Biochemist: The target is the biotin carboxyl carrier protein of acetyl-CoA carboxylase from Lentilactobacillus: MNIETVRELAKILKENQLSELTYQSGNDRLKLKRALTQPAAPSSPAAPEPAVSDEQNTINATTIGTFYSSKSPDDPPFVSIGDHIEIGDTIGIIEAMKVMNEIKADKAGTVTQILATDGQGVEFDEPLIQLA

The starting nanobody, numbered sequentially along its chain, is: QVQLVETGGGLVQAGGSLRLSCVASGGALSDYNVGWFRQAPGKERDFVAGISSSGKKTYYQDSVKGRFTISRDNAKNTVYLQMNSLKPEDTAVYYCKADDDWSFRTDSDDGVWGRGTLVTVSS

Backbone model:
């Protein structure tokens, strides 16, 4: 009847849908209207945005700054999709406070996606590289 | 040890054009990315434009896009900044900087700086 009830339902809805009942198989047929009903197109993406799982296989920004994927503009990237990397390998650079800092891998794995682009501003702990 | 000297500064009326040159000696500028910076009185030194060592990638501050063009001629060991449609707020000392990594875009102690050339745009 009142706003409190609506807020409670909204929280429940959020938690039900945002609590990860997003079916990650990619071809979920829930047709539930998608949890949120603000779908873009129906062909959606069930995929909720790519889940950056908590402790996932990502290498994250160690500081806020500007990300670069290579040593210099004309060099190839430090890592590419499909590369295997080891702990301690340089995967990128963040310029912060006028200082260029190399980012080292803190996990080993095979790069499946590069999530940041040259010149992109990144925040602390923002995922930069996805691993498998 | 590469050294950089900027030339081409001077006094120009608003709406006019100047071309700055950053000439290197003591080393090949083709090994370096080059950035142009400017410092107006009482302001910090700001990035204006940059060009990669191969010349294939260029970068511009938003306020100069469409008016300034950076280019390089490695055979002459020189990087140019063509400045068109100049405005009084473009008045500054212009510096070039060479660096072999992304620091060519950053006002830092890394890399090699020229000594600067004054550009005055009168209204």
């Amino acid at each position: 009847m009142n706003i409190e009830t609506v807020r409670e339902l909204a929280k429940i809805l959020k938690e039900n849908q945002l609590s990860e009942l997003t079916y990650q198989s990619g071809n979920d047929r829930l047709k539930l209207k998608r949890a949120l009903t603000q779908p873009a197109a129906p062909s959606s993406p069930a995929a909720p945005e790519p889940a950056v799982s908590d402790e996932q296989n990502t290498i994250n920004a160690t500081t806020i700054g500007t990300f670069y994927s290579s040593k210099s503009p004309d060099d190839p990237p430090f890592v590419s999709i499909g590369d295997h990397i080891e702990i301690g390998d340089t995967i990128g650079i963040i310029e912060a406070m006028k200082v260029m800092n190399e980012i080292k891998a803190d996990k080993a794995g095979t790069v499946t996606q590069i999530l940041a682009t040259d010149g992109q501003g990144v925040e602390f702990d923002e995922p930069l590289i996805q691993l498998a | 040890q590469v050294q950089l000297v900027e030339t081409g500064g001077g006094l120009v009326q608003a709406g006019g054009s100047l071309r700055l040159s950053c000439v290197a000696s003591g080393g090949a500028l083709s090994d370096y990315n080059v950035g142009w910076f400017r410092q107006a009185p009482g302001k910090e030194r700001d990035f204006v434009a940059g060009i990669s060592s191969s010349g294939k990638k260029t970068y511009y501050q938003d306020s100069v896009k469409g008016r300034f063009t950076i280019s390089r001629d490695n055979a002459k060991n020189t990087v140019y900044l063509q400045m068109n449609s100049l405005k009084p707020e473009d008045t500054a000392v212009y510096y070039c900087k060479a660096d072999d990594d992304w620091s060519f875009r950053t006002d830092s102690d890394d890399g090699v700086w020229g000594r600067g050339t004054l550009v005055t745009v009168s209204s």

Structural biologist: All the structures and binding outcomes here are predicted rather than measured.

Biochemist: The first step is F104L, at a CDR3 phenylalanine resting on target Pro73. Where does it stand against the template, our best design so far?

Structural biologist: Far behind in predicted binding. No reliable pose emerges, suggesting that leucine cannot stand in for an aromatic face against the proline ring.

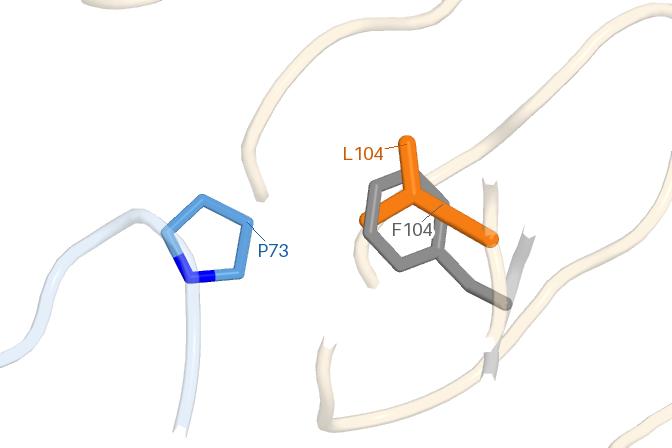
F104L beside target Pro73, with the old side chain gray, the new one orange and target residues blue. Throughout, dashed lines are the polar contacts of just the one model drawn; the text goes by what most predictions agree on, which may be fewer bonds.

Biochemist: Binder Tyr59 and Ser108 graze target Pro73 and Lys98, respectively. Does Y59L/S108Y improve recognition?

Structural biologist: No, predicted recognition worsens sharply, and the binder's placement becomes uncertain. Such slight original contacts don't explain the loss, and either replacement could be responsible.

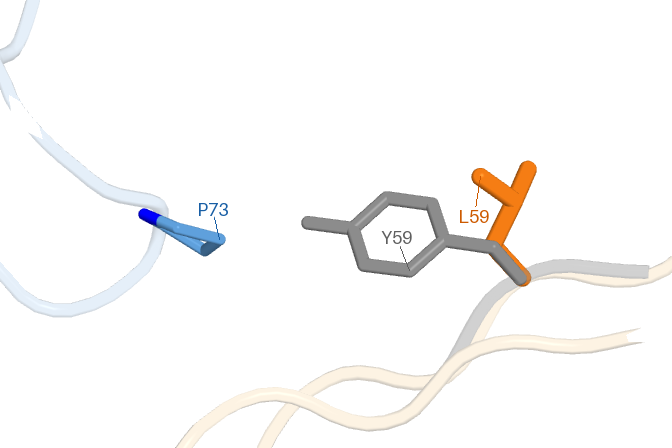
Y59L near target Pro73, with the variant overlaid on the template's pose.

Biochemist: Binder Asp101 brushes target Lys71, Ser72 and Pro73, while binder Ser103 brushes target Met100. Does D101K/S103R reduce the hold?

Structural biologist: Yes, the modelled hold is greatly reduced, with no convincing pose. Added positive charge near target Lys71 may be unfavorable, though neither replacement is isolated.

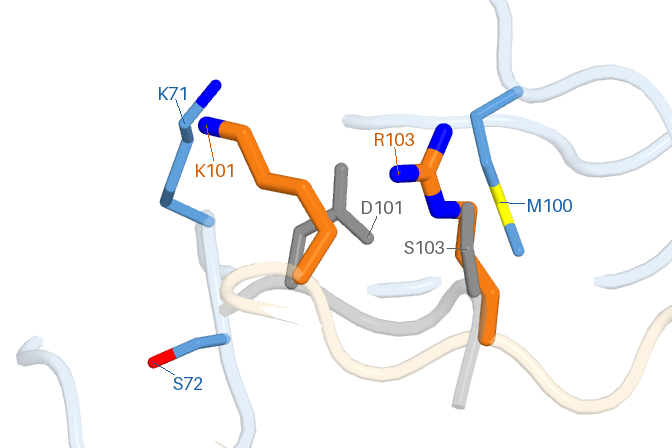
D101K/S103R overlaid on the template's pose, with target Lys71, Ser72 and Met100.

Biochemist: In the binder, Tyr59 grazes target Pro73, Asp100 grazes target Ser72, and Phe104 lies against that proline. Is Y59M/D100S/F104V better, worse or a tie?

Structural biologist: Much worse, by prediction. Binder Ser100 still grazes target Ser72, but the methionine and valine make no lasting contact. Binder Ser52 loses its packing against target Pro73, and binder Lys57 trades its hydrogen bond to that proline's backbone for a salt bridge with target Asp118. Uncovering the proline plausibly costs more than the bridge returns.

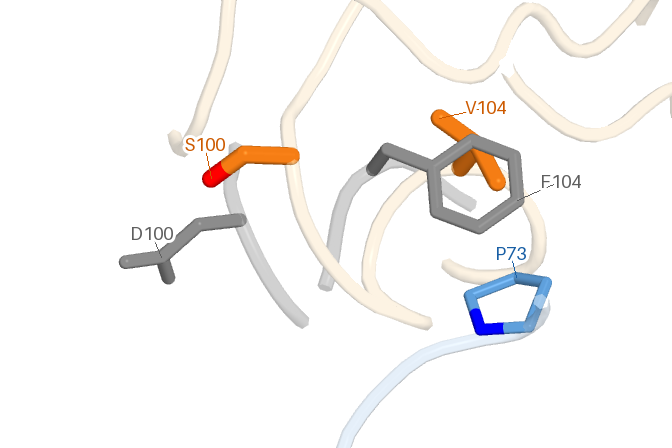
D100S/F104V with target Pro73.

Biochemist: Binder Ser54 hydrogen-bonds to target Asp74 through both backbone and side chain, and binder Ser103 just reaches target Met100. What would you expect from S54L/S103T?

Structural biologist: Expect weaker binding. Binder Leu54 keeps the backbone bond but sets a hydrocarbon against the aspartate, while binder Thr103 packs against the methionine. Depriving a carboxylate of its hydroxyl partner probably outweighs the added packing.

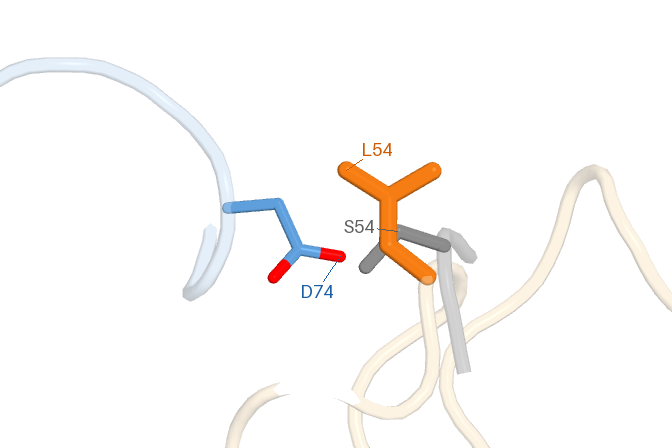
S54L with target Asp74.

Biochemist: Ser52 in CDR2 sits against target Pro73 and hydrogen-bonds to target Asp74. I need a binder at least as good as the template. Does S52R clear that bar?

Structural biologist: No, it is predicted to fall far short, without a dependable pose. Arginine could pair with aspartate in principle, but this spot seems to have room only for something small.

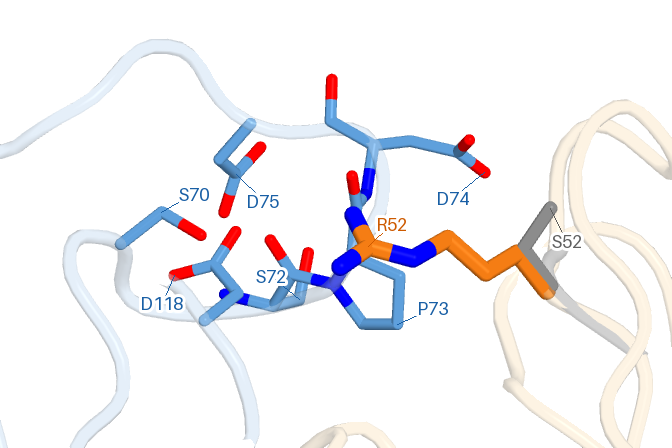
S52R overlaid on the template's pose, with target residues including Ser72, Pro73, Asp74 and Asp118.

Biochemist: F104I returns to the binder's phenylalanine on target Pro73. Where does it stand relative to the template?

Structural biologist: Behind, in the predictions. Binder Ile104 finds no stable contact, and packing is lost between binder Ser52 and target Pro73, and between binder Trp102 and target Met100. With leucine and isoleucine both losing, the flat ring seems to matter beyond hydrophobicity alone.

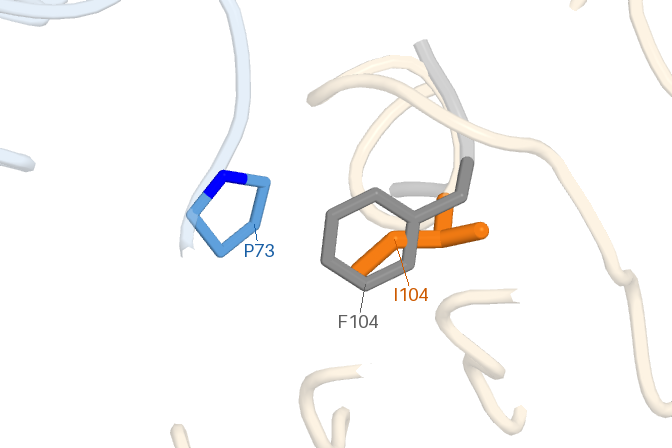
F104I with target Pro73.

Biochemist: Asn33 in CDR1 also leans on target Pro73. Does N33T confer improved recognition?

Structural biologist: No, computed recognition is far worse, and no clear binding arrangement remains. Threonine is shorter and branches near the backbone, so it may fit poorly beside the proline.

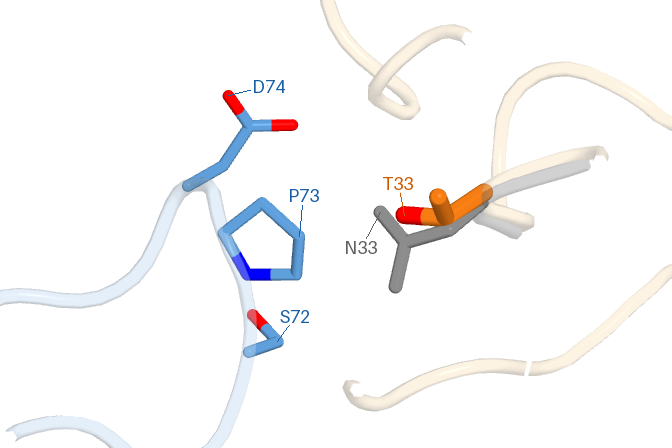
N33T with target Ser72, Pro73 and Asp74.

Biochemist: Arg105 in CDR3 only skims target Tyr68. Does R105L loosen the hold?

Structural biologist: No, the predicted hold becomes firmer, and this becomes the template. The leucine also just skims the tyrosine, while packing against target Lys98 passes from binder Thr106 to Ser108. These contacts don't readily explain the gain; shedding positive charge near a lysine-bearing surface might help.

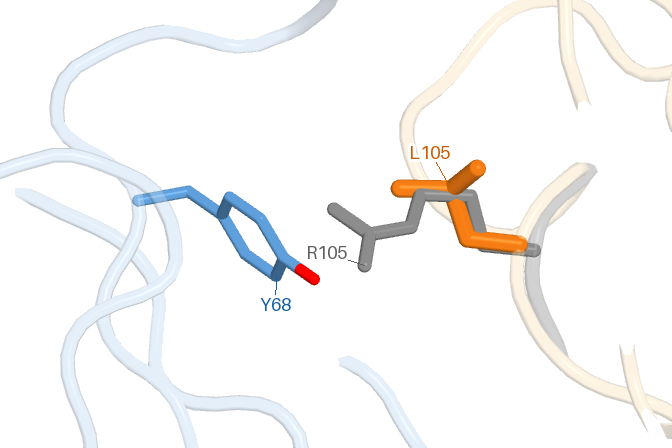
R105L near target Tyr68, with the old binder overlaid on the new pose.

Biochemist: Binder Lys57 rests on target Pro73 and hydrogen-bonds to its backbone, while binder Thr106 now lies against target Glu95. How would you tag K57Y/T106N: better, worse or tie?

Structural biologist: Better, as modelled, so both replacements join the template. Binder Tyr57 gives up the hydrogen bond but covers target Pro73 and Asp74. Binder Asn106 hydrogen-bonds to target Glu95 and packs against target Lys98. Binder Tyr59 and Asp101 settle against target Pro73 and Lys71, respectively, while binder Asn33 loses its proline packing. Another ring on the proline and an amide donor for the glutamate could both help, but their contributions can't be separated.

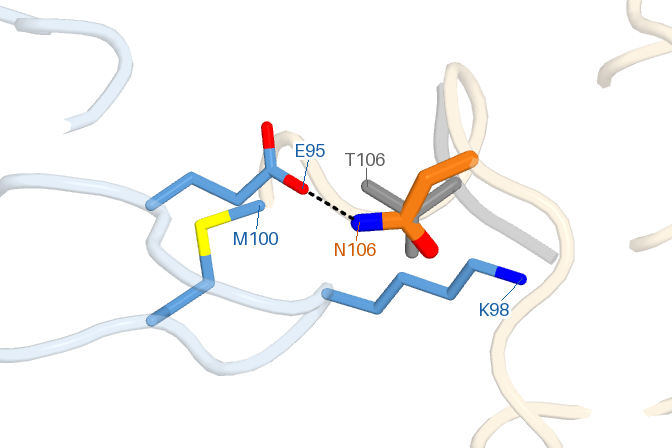
T106N with target Glu95, Lys98 and Met100.

Biochemist: Next is S53R/W102R/S103F. Binder Ser53 hydrogen-bonds to target Asp74, and binder Ser103 grazes target Met100. Binder Trp102 nestles among target Tyr68, Lys71, Ser72, Pro73, Met100 and Asp118, hydrogen-bonding to the backbone of target Ser70. What would you expect?

Structural biologist: Expect much weaker binding. There is no trustworthy pose. Putting a charge where the indole packs is a likely cause, although losing the serine hydroxyl beside target Asp74, or adding the phenylalanine, could contribute.

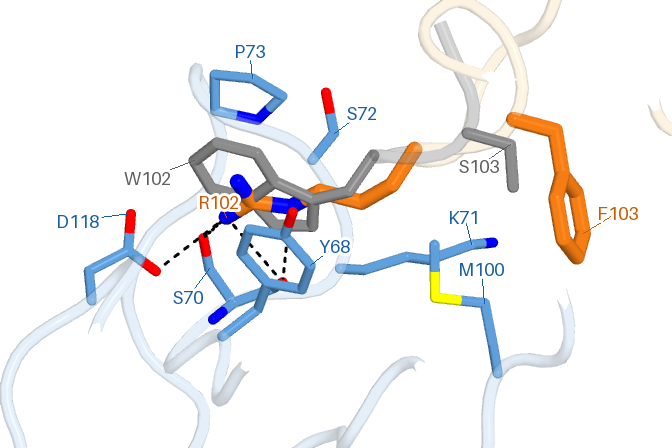
W102R/S103F with target residues including Tyr68, Ser70, Pro73 and Met100.

Biochemist: W102Y changes only that nestled tryptophan. Is it at least as good as the template?

Structural biologist: Yes, predicted binding roughly matches, though the template keeps tryptophan. Binder Tyr102 retains the packing except against target Asp118, and a backbone-to-backbone hydrogen bond with target Lys71 replaces the bond to target Ser70. Binder Asn33 gains a hydrogen bond to target Ser72. A smaller aromatic ring apparently fills this site adequately.

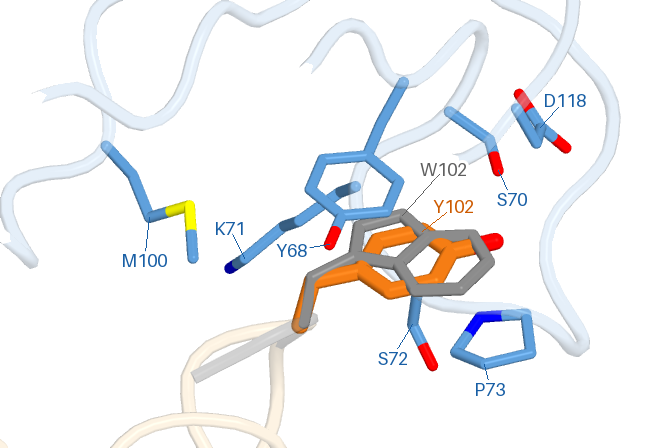
W102Y with target residues including Tyr68, Lys71, Pro73 and Met100.

Biochemist: Binder Ser52 and Tyr57 both contact target Pro73 and Asp74. Where does S52W/Y57M stand against the template?

Structural biologist: Far behind in the modelling, with no settled pose. As with S52R, bulk may crowd the target loop while removing a hydrogen bond, but losing the tyrosine ring could also hurt.

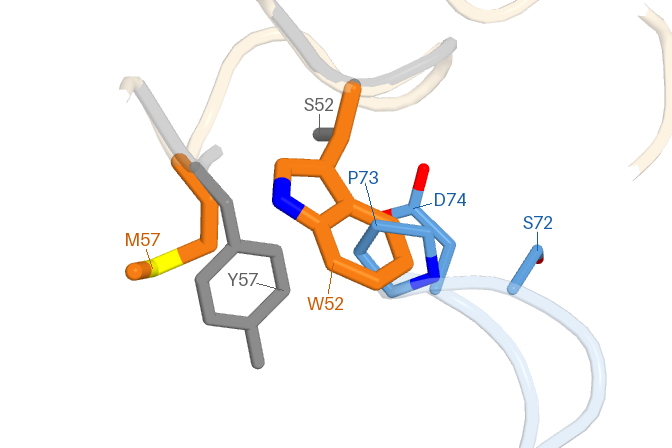
S52W/Y57M overlaid on the template's pose, with target Ser72, Pro73 and Asp74.

Biochemist: In the binder, Asp101 lies against target Lys71, Ser103 skims target Met100, and Asp110 has no consistent partner. Does D101G/S103Y/D110Y improve recognition?

Structural biologist: Yes, predicted recognition improves, and all three enter the template. Binder Tyr103 packs against target Val99 and Met100 and hydrogen-bonds to the methionine's backbone. Binder Gly101 only brushes target Lys71 through Pro73, and binder Tyr110 brushes target Val99. Binder Trp102 swaps packing against target Lys71 for a bond to its backbone, and binder Asn33 returns to the proline as Tyr59 eases off. Covering the hydrophobic valine and methionine is a plausible explanation, though no replacement is tested alone.

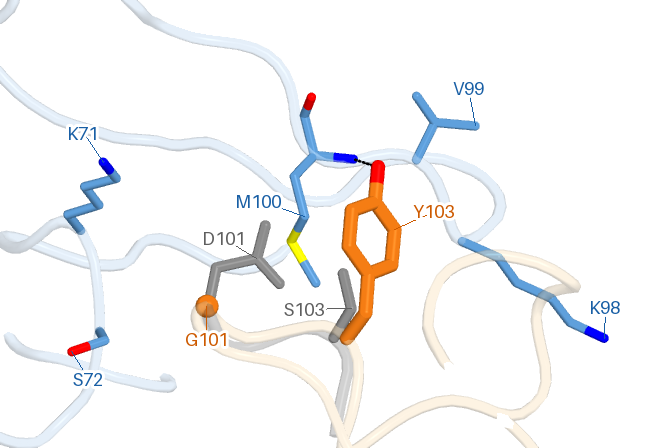
D101G/S103Y with target Lys71, Ser72, Lys98, Val99 and Met100, the old binder overlaid on the new pose.

Biochemist: Binder Asn106 now packs against target Glu95 and Lys98, hydrogen-bonding to the glutamate and the lysine's backbone. Binder Ser108 grazes that lysine, and binder Gly101 grazes target Lys71 through Pro73. Does G101R/N106A/S108Y reduce the hold?

Structural biologist: Yes, the computed hold drops steeply, leaving no credible pose. Alanine cannot make the amide's hydrogen bonds. A positive residue at binder position 101 and S108Y each also appear in earlier losing combinations, so any of the three may contribute.

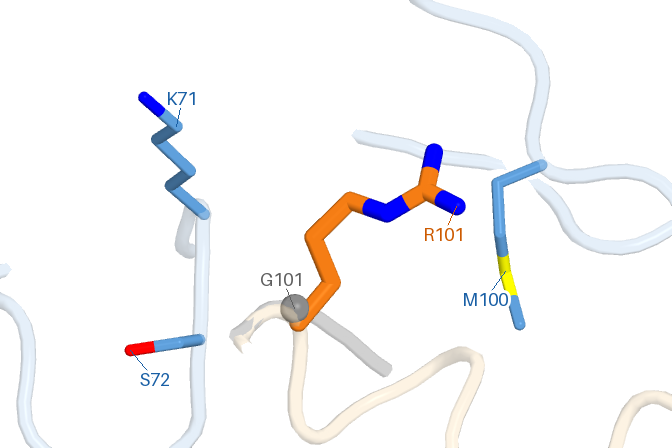
G101R overlaid on the template's pose, with target Lys71, Ser72 and Met100.

Biochemist: Which design is best overall?

Structural biologist: The one carrying K57Y/D101G/S103Y/R105L/T106N/D110Y, which has a confidently modelled interface and is predicted to bind far better than the start: QVQLVETGGGLVQAGGSLRLSCVASGGALSDYNVGWFRQAPGKERDFVAGISSSGKYTYYQDSVKGRFTISRDNAKNTVYLQMNSLKPEDTAVYYCKADDGWYFLNDSDYGVWGRGTLVTVSS

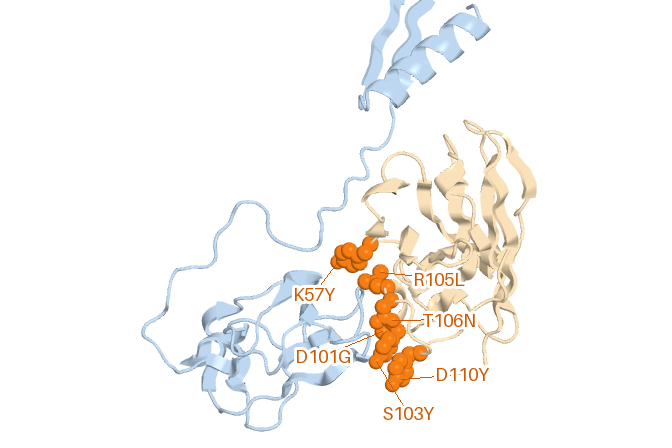
The final complex, with the target pale blue, the binder pale orange and side chains that differ from the start as orange spheres.

Biochemist: What does this target want from a binder?

Structural biologist: The predictions favor surrounding target Pro73 with aromatic rings: binder Phe104, tryptophan or tyrosine at 102, and probably Tyr57, supported by Asn33. Target Asp74 suits the small hydrogen-bond donors of binder Ser52, Ser53 and Ser54. Further along, the favored design lays binder Tyr103 over target Val99 and Met100, offers binder Asn106 to target Glu95, and keeps a salt bridge from binder Asp107 to target Lys98. Leucine is preferred over arginine at binder position 105.

In the binder, the predictions argue against bulk at 52, threonine at 33 and branched aliphatic side chains at 104. Less certainly, since the evidence comes from combined replacements, they disfavor positive charge at 101 or 102, tyrosine at 108, and losing the hydroxyls at 53 and 54.